User: How does this starting minibinder sit on NifZ from Vibrio?
Target: MLINRPRFEPGHEVRVIRNIRNDGSFQDRDKGELLVTSGSIGIVRSYGDFLQSQRIYQVFIEAENKVVGVRESEVIDAALPWVPCLFRSQDKAKLTCSLTMFGKPLASKGDVIDVHRAYRNLDDGSVNYDVKFGEHIIRLEASRLTPVEA
Starting binder: MDRKRRRLPNEKNMTKFQKELDRFADRLMDLIANAPGKTKKFLRQVLRVLVQEAGSGKKKHREILRIIRNFRGKLSRKERKVLKAIKKALKKNQ

Backbone model:
């Protein structure tokens, strides 16, 4: 790779996009214990490159008063709008709108559907879901899904 | 798969001055965790200057003096002590 500049310089504010758990490096916490919740804001303290050019940021997480190592793929610019990723594969979600396909009804507002997968665009922070309707897979913006009531 | 490491071993290649700034950054983090809103924002600005790779000690000193001069809030005794120590360390390393 010809460019070694980090996505984020030390001092930059970032947002963690997934839960981060203790791998044993925090000896005052249990191994596997949740250290940082998805959506947490932090300040980059430093960074380093590891095996196969994996970049790790040391990020100060204010809410935890801890510095936590996170991968470059696990953070976005904190200035981006935060869209929580509420669903993962095999979760059920409720539609906020009706859907049609080729002019025919596919689903109604309020229908419970199965989430096939979720993904986030690291450049703009948006979240989209692939949802399954029988043999069809449709990609929907996060705003088209809401949690099923407990 | 998450990488769950708390710290990277970049301390091995740090100068005395960089190690001193890193220790001040740790002290600022403790202050930030306990500070009220306006003071939090101010302390974050100081932290950002300290941790930036760019800038000599002289440039960091000028920028931090500017940030302090523009701050209109109250500071605790602990906060003032840490800021005084930072200013002194940066002045010494010009």
């Amino acid at each position: 790779m010809l460019i070694n500049r980090p996505r984020f310089e030390p001092g930059h504010e970032v947002r963690v996009i997934r839960n981060i758990r203790n791998d044993g490096s925090f000896q005052d916490r249990d191994k596997g214990e949740l250290l940082v919740t998805s959506g947490s804001i932090g300040i980059v303290r430093s960074y380093g490159d590891f095996l196969q050019s994996q970049r790790i940021y040391q990020v100060f997480i204010e809410a935890e008063n801890k510095v936590v190592g996170v991968r470059e793929s696990e953070v976005i610019d904190a200035a981006l709008p935060w869209v929580p990723c509420l669903f993962r594969s095999q979760d059920k979600a409720k539609l906020t709108c009706s859907l049609t396909m080729f002019g025919k009804p596919l689903a109604s507002k309020g229908d419970v559907i199965d989430v096939h997968r979720a993904y986030r665009n690291l450049d703009d922070g948006s979240v989209n879901y692939d949802v399954k309707f029988g043999e069809h897979i449709i990609r929907l913006e996060a705003s088209r899904l809401t949690p099923v009531e407990a | 798969m998450d990488r769950k490491r708390r710290r990277l071993p970049n301390e091995k290649n740090m100068t005395k001055f960089q190690k001193e700034l890193d220790r001040f950054a740790d002290r600022l983090m403790d202050l930030i965790a306990n500070a009220p809103g306006k003071t939090k924002k101010f302390l974050r600005q100081v932290l950002r200057v300290l941790v930036q790779e760019a800038g000599s000690g002289k440039k960091k000193h000028r920028e931090i003096l500017r940030i302090i001069r523009n701050f209109r809030g109250k500071l605790s005794r602990k906060e003032r002590k840490v800021l005084k120590a930072i200013k002194k360390a940066l002045k010494k390393n010009q």

Model: Binder helices 2 and 3 lie across the target's strands. Binder D22 and D26 form salt bridges with target R45, binder K40 and R44 with target E62, and binder M29, I32 and L47 pack against target F60. The binder's N-terminal loop extends to target Y47, F50 and I56. All structures here, and all verdicts on binding, are computed rather than measured. Each step modifies the template, meaning the best design so far.

User: Should I prioritize K to E at position 40?

Model: No, predicted binding falls sharply. Binder K40, on helix 3, pairs with target E62, whereas the variant has no reliable pose. Replacing that attraction with two facing negative charges is the likely cause.

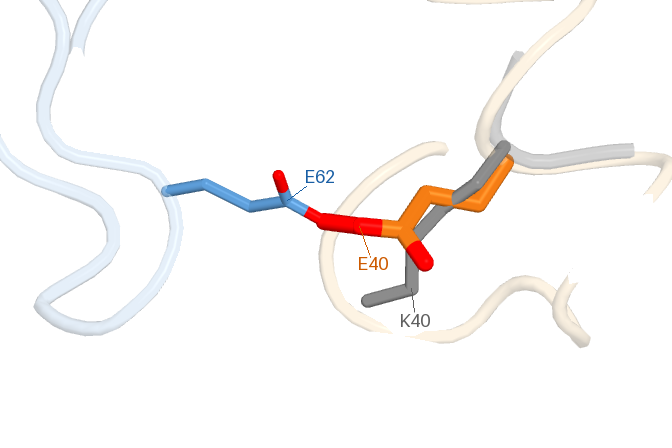
K to E at position 40 beside target E62, with the old side chain gray, the new orange and the target blue. The close-ups each come from a single predicted structure, whose polar contacts are dashed; the text goes by what most predictions agree on, which may be fewer bonds.

User: Does K to F at position 40 leave binding intact?

Model: No, predicted binding is badly impaired, again without a dependable pose. Phenylalanine is neutral but cannot pair with target E62, so losing the salt bridge may be enough to explain both results.

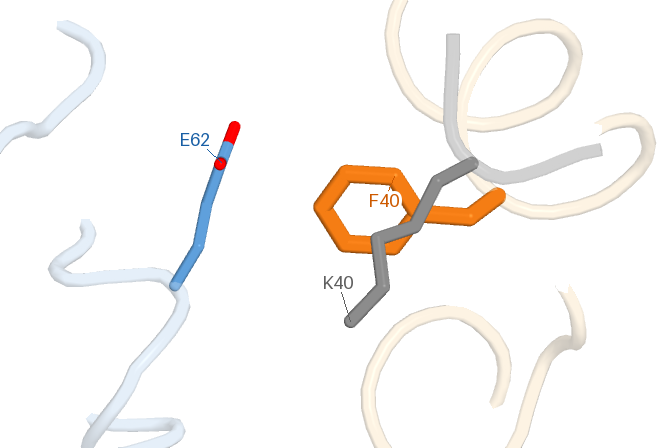
K to F at position 40, with target E62.

User: Does M to E at position 29 compromise binding relative to the template?

Model: No, it is a predicted improvement and becomes the template. On helix 2, methionine packs against target R45, F60 and V67. Glutamate keeps the first two and adds a salt bridge to R45, which probably drives the gain. The pose also shifts: binder R6 gains a backbone hydrogen bond to target Q58, and binder L8 leaves target I56.

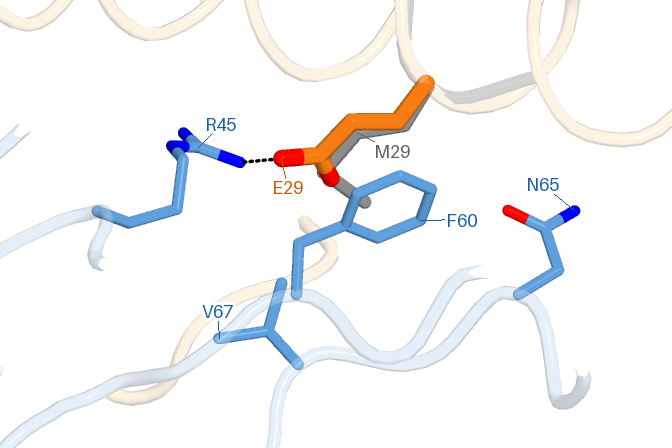
M to E at position 29, with target R45, F60, N65 and V67.

User: What do D to K at position 2, R to K at 3, F to L at 24 and A to V at 33 do to affinity?

Model: They raise predicted affinity, and all carry forward. On helix 2, V33 keeps alanine's contact with target N65 and also reaches target F60, a suitable partner for a larger nonpolar group. Binder R3 sits near the similarly charged target R45, while K3 grazes target Q27 and D28. Positions 2 and 24 make no steady contact before or after. Binder L8 trades target F50 for I56, and binder N10 gains a hydrogen bond to target Y47's backbone. No single substitution can be credited.

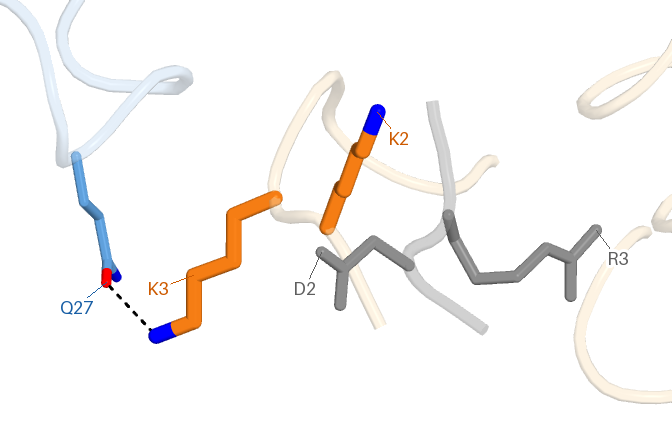
R to K at position 3 and D to K at 2 near target Q27, with the old binder laid onto the new pose.

User: What affinity change is expected from M to Q at position 1?

Model: None to speak of, so the template stays. Neither residue at this loop tip holds a steady contact with the target.

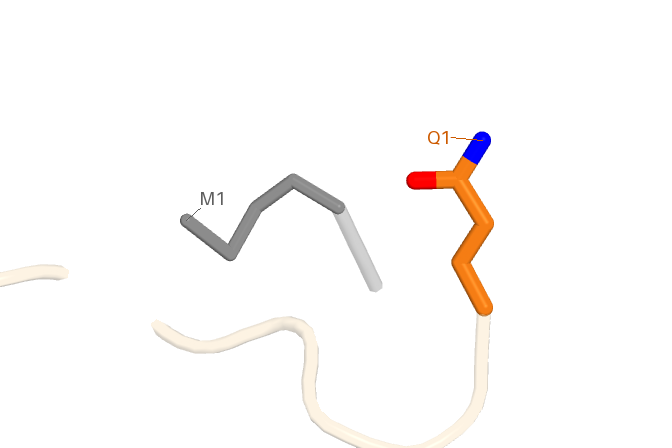
M to Q at position 1, with the old binder overlaid on the new pose and no target residue close enough to draw.

User: Is K to H at position 3, K to S at 4, R to N at 6 and I to N at 32 a gain or a loss?

Model: Seemingly a large loss in predicted binding. The pose moves, and the binder's loop gains hydrogen bonds: H3 to target N65, S4 to target V67, and N6 to target S25 and G69. However, R6's salt bridge to target D23 goes, N32 only brushes target F60 and E62, and binder L8, P9 and N10 lose contacts with target I56, F50 and Y47. The new bonds apparently fail to compensate.

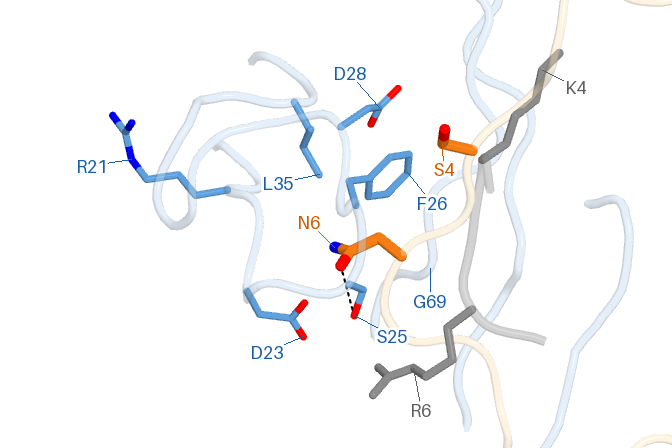
R to N at position 6 and K to S at 4 near target D23, S25, F26 and G69, with the old binder overlaid on the new pose.

User: Should I prioritize A to G at position 25, D to E at 26, D to W at 30 and V to K at 33?

Model: No, predicted binding drops steeply, and no credible pose emerges. In the template, these helix 2 residues touch target R45, F60 and N65. Glycine may loosen the helix, tryptophan cannot mimic aspartate's hydrogen bond to N65, and lysine brings charge to a packing site, but their effects cannot be separated.

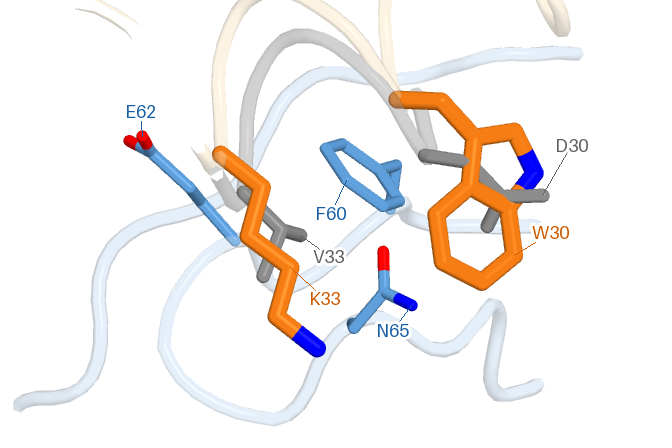
V to K at position 33 and D to W at 30, with target F60, E62 and N65.

User: Does binding survive D to Q at position 26, E to A at 29, V to P at 51 and E to A at 53?

Model: No, it is predicted to suffer severely, with no trustworthy pose. Binder D26 and E29 both supply salt bridges to target R45, which neutral replacements cannot. Binder V51 and E53 rest on target P10, and proline may also distort helix 3.

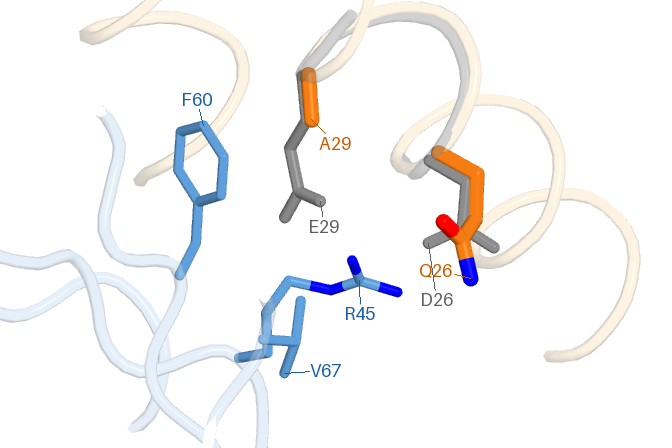
E to A at position 29 and D to Q at 26, laid onto the template's pose near target R45, F60 and V67.

User: Does Q to F at position 52 compromise binding?

Model: Yes, predicted binding weakens. This loop glutamine skims target P10 and G11, while phenylalanine lies against target E9. An acidic neighbour may suit the nonpolar ring poorly, though the contacts do not settle it.

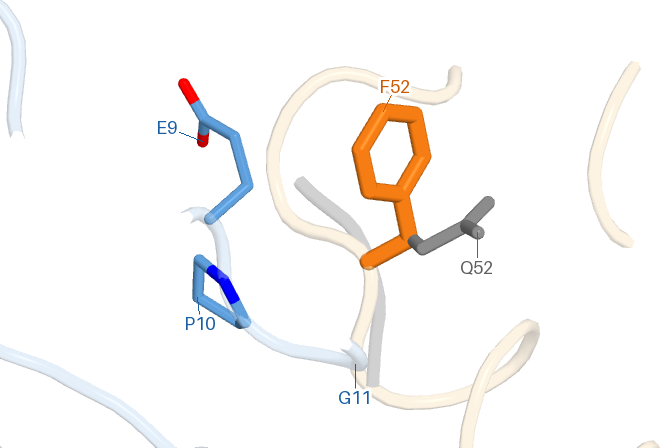
Q to F at position 52, with target E9, P10 and G11.

User: What do R to Y at position 5, E to W at 29, R to I at 44 and E to W at 53 do to affinity?

Model: They lower predicted affinity greatly. Binder W29 still packs on target F60, and binder I44 on target I43, but the salt bridges to target R45 and E62 from those positions disappear. In the shifted pose, binder Y5 exchanges target Q58 and V67 for F26, and W53 loses target P10. Greasy bulk seems a poor replacement for charge pairing.

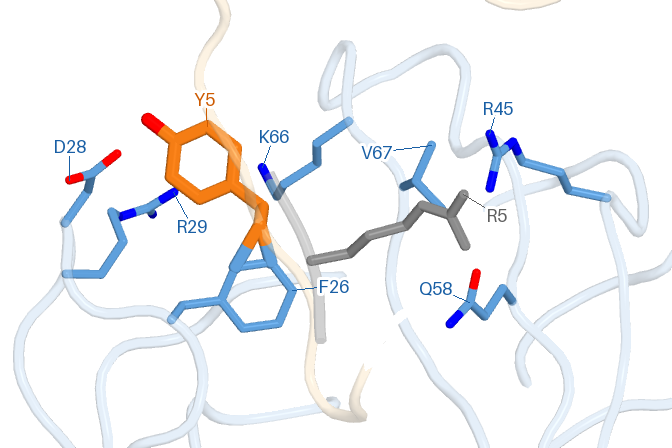
R to Y at position 5, with target residues including F26, R45, Q58 and V67.

User: What change is expected from K to R at position 3, K to M at 4, R to F at 6 and L to F at 8?

Model: Little or none, so the template stands. The binder's loop packs more widely: R3 on target N65, M4 on target F26 and L35, F6 on target I56 and V68, and F8 on target F50. Losing R6's salt bridge to target D23 and binder N10's hydrogen bond to target Y47 may offset this.

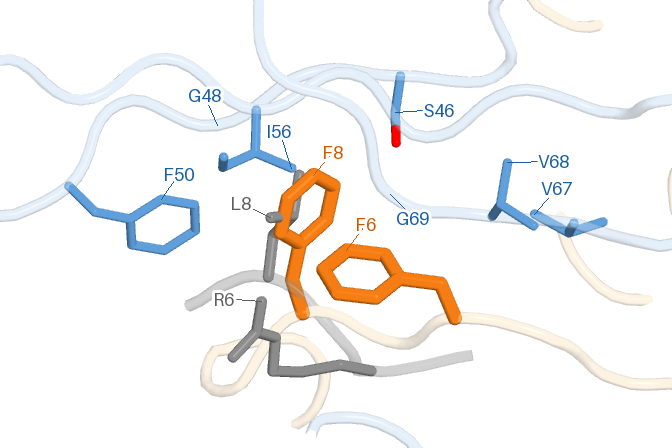
L to F at position 8 and R to F at 6, with target residues including F50, I56 and V68.

User: Is K to R at position 3, E to Q at 29, I to L at 32 and V to I at 51 a gain or a loss?

Model: Seemingly a loss in predicted binding. Binder Q29 reduces the salt bridge with target R45 to a hydrogen bond, a plausible though unisolated cause. Binder L32 adds contact with target F60, I51 swaps target P10 for G11, and R3 has no steady partner.

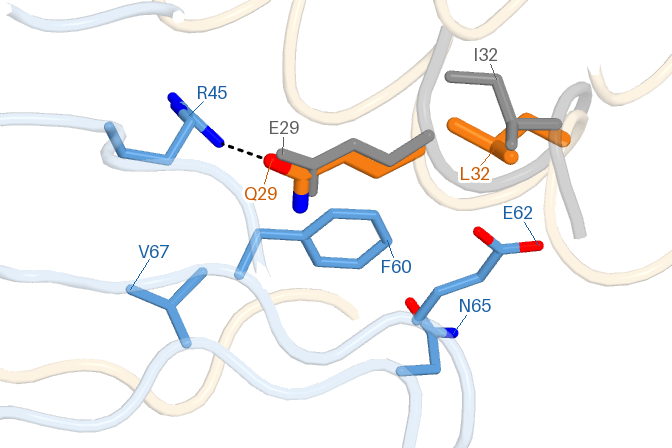
E to Q at position 29 and I to L at 32, with target residues including R45, F60 and E62.

User: Should I prioritize E to Q at position 29, V to E at 33, K to R at 40 and E to F at 53?

Model: No, predicted binding falls a long way. Binder R40 preserves the salt bridge to target E62, but Q29 again lacks the one to target R45. Binder E33 hydrogen-bonds to target N65 while leaving target F60, binder D30 loses its bond to N65, and F53 leaves target P10. These losses may add up.

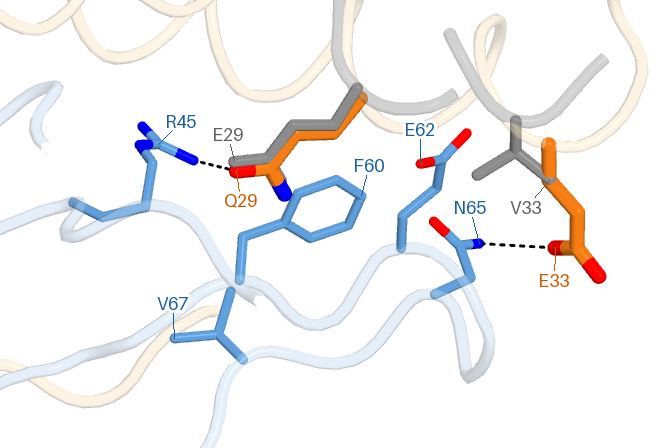
E to Q at position 29 and V to E at 33, with target residues including R45, F60 and N65.

User: Does S to T at position 76 leave binding intact?

Model: Yes, predicted binding is essentially untouched, and the template stays. This loop position has no lasting target contact with either residue.

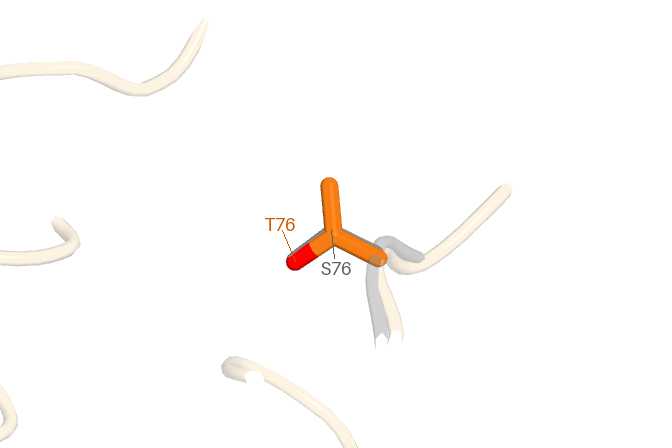
S to T at position 76, with no target residue near enough to draw.

User: Does K to E at position 78 compromise binding?

Model: No, it is predicted to match the template, which is retained. Neither residue on helix 5 steadily touches the target, which probably makes the charge reversal harmless. Binder L8 regains target F50 without evident benefit.

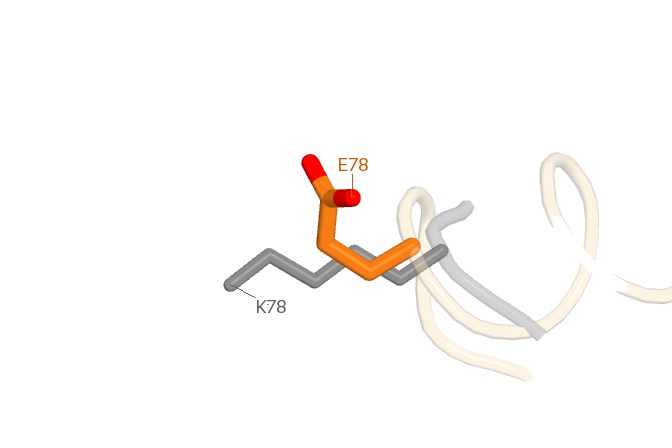
K to E at position 78, with no target residue in drawing range.

User: Which design is best overall, and what does this target want?

Model: The best combines K2, K3, L24, E29 and V33, and is predicted to bind far better than the start.
Final binder: MKKKRRRLPNEKNMTKFQKELDRLADRLEDLIVNAPGKTKKFLRQVLRVLVQEAGSGKKKHREILRIIRNFRGKLSRKERKVLKAIKKALKKNQ

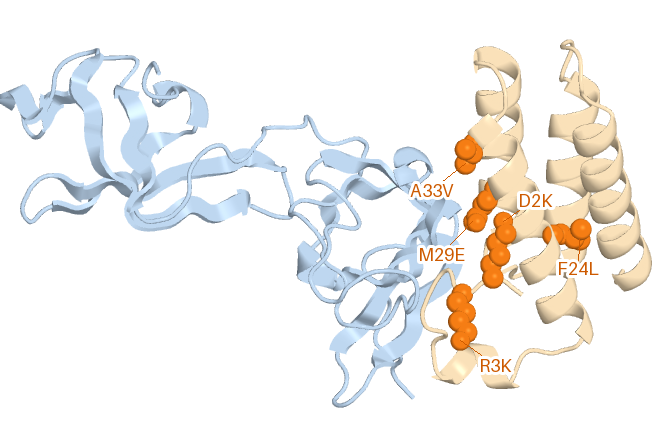
The final complex, target pale blue and binder pale orange, with side chains that differ from the start as orange spheres.

The predictions favor complementary charges around a nonpolar patch. Target R45 takes acidic residues at binder positions 22, 26 and 29, and target E62 takes basic ones at 40 and 44. Single substitutions support E29 and K40 most directly. Binder V33 and L47 cover target F60, while a hydrophobic residue at binder position 8 meets target Y47 and I56. Avoid neutralizing or reversing those paired charges, placing phenylalanine at 52 and, more tentatively, adding charge at 33. Extra loop contacts alone promise no gain.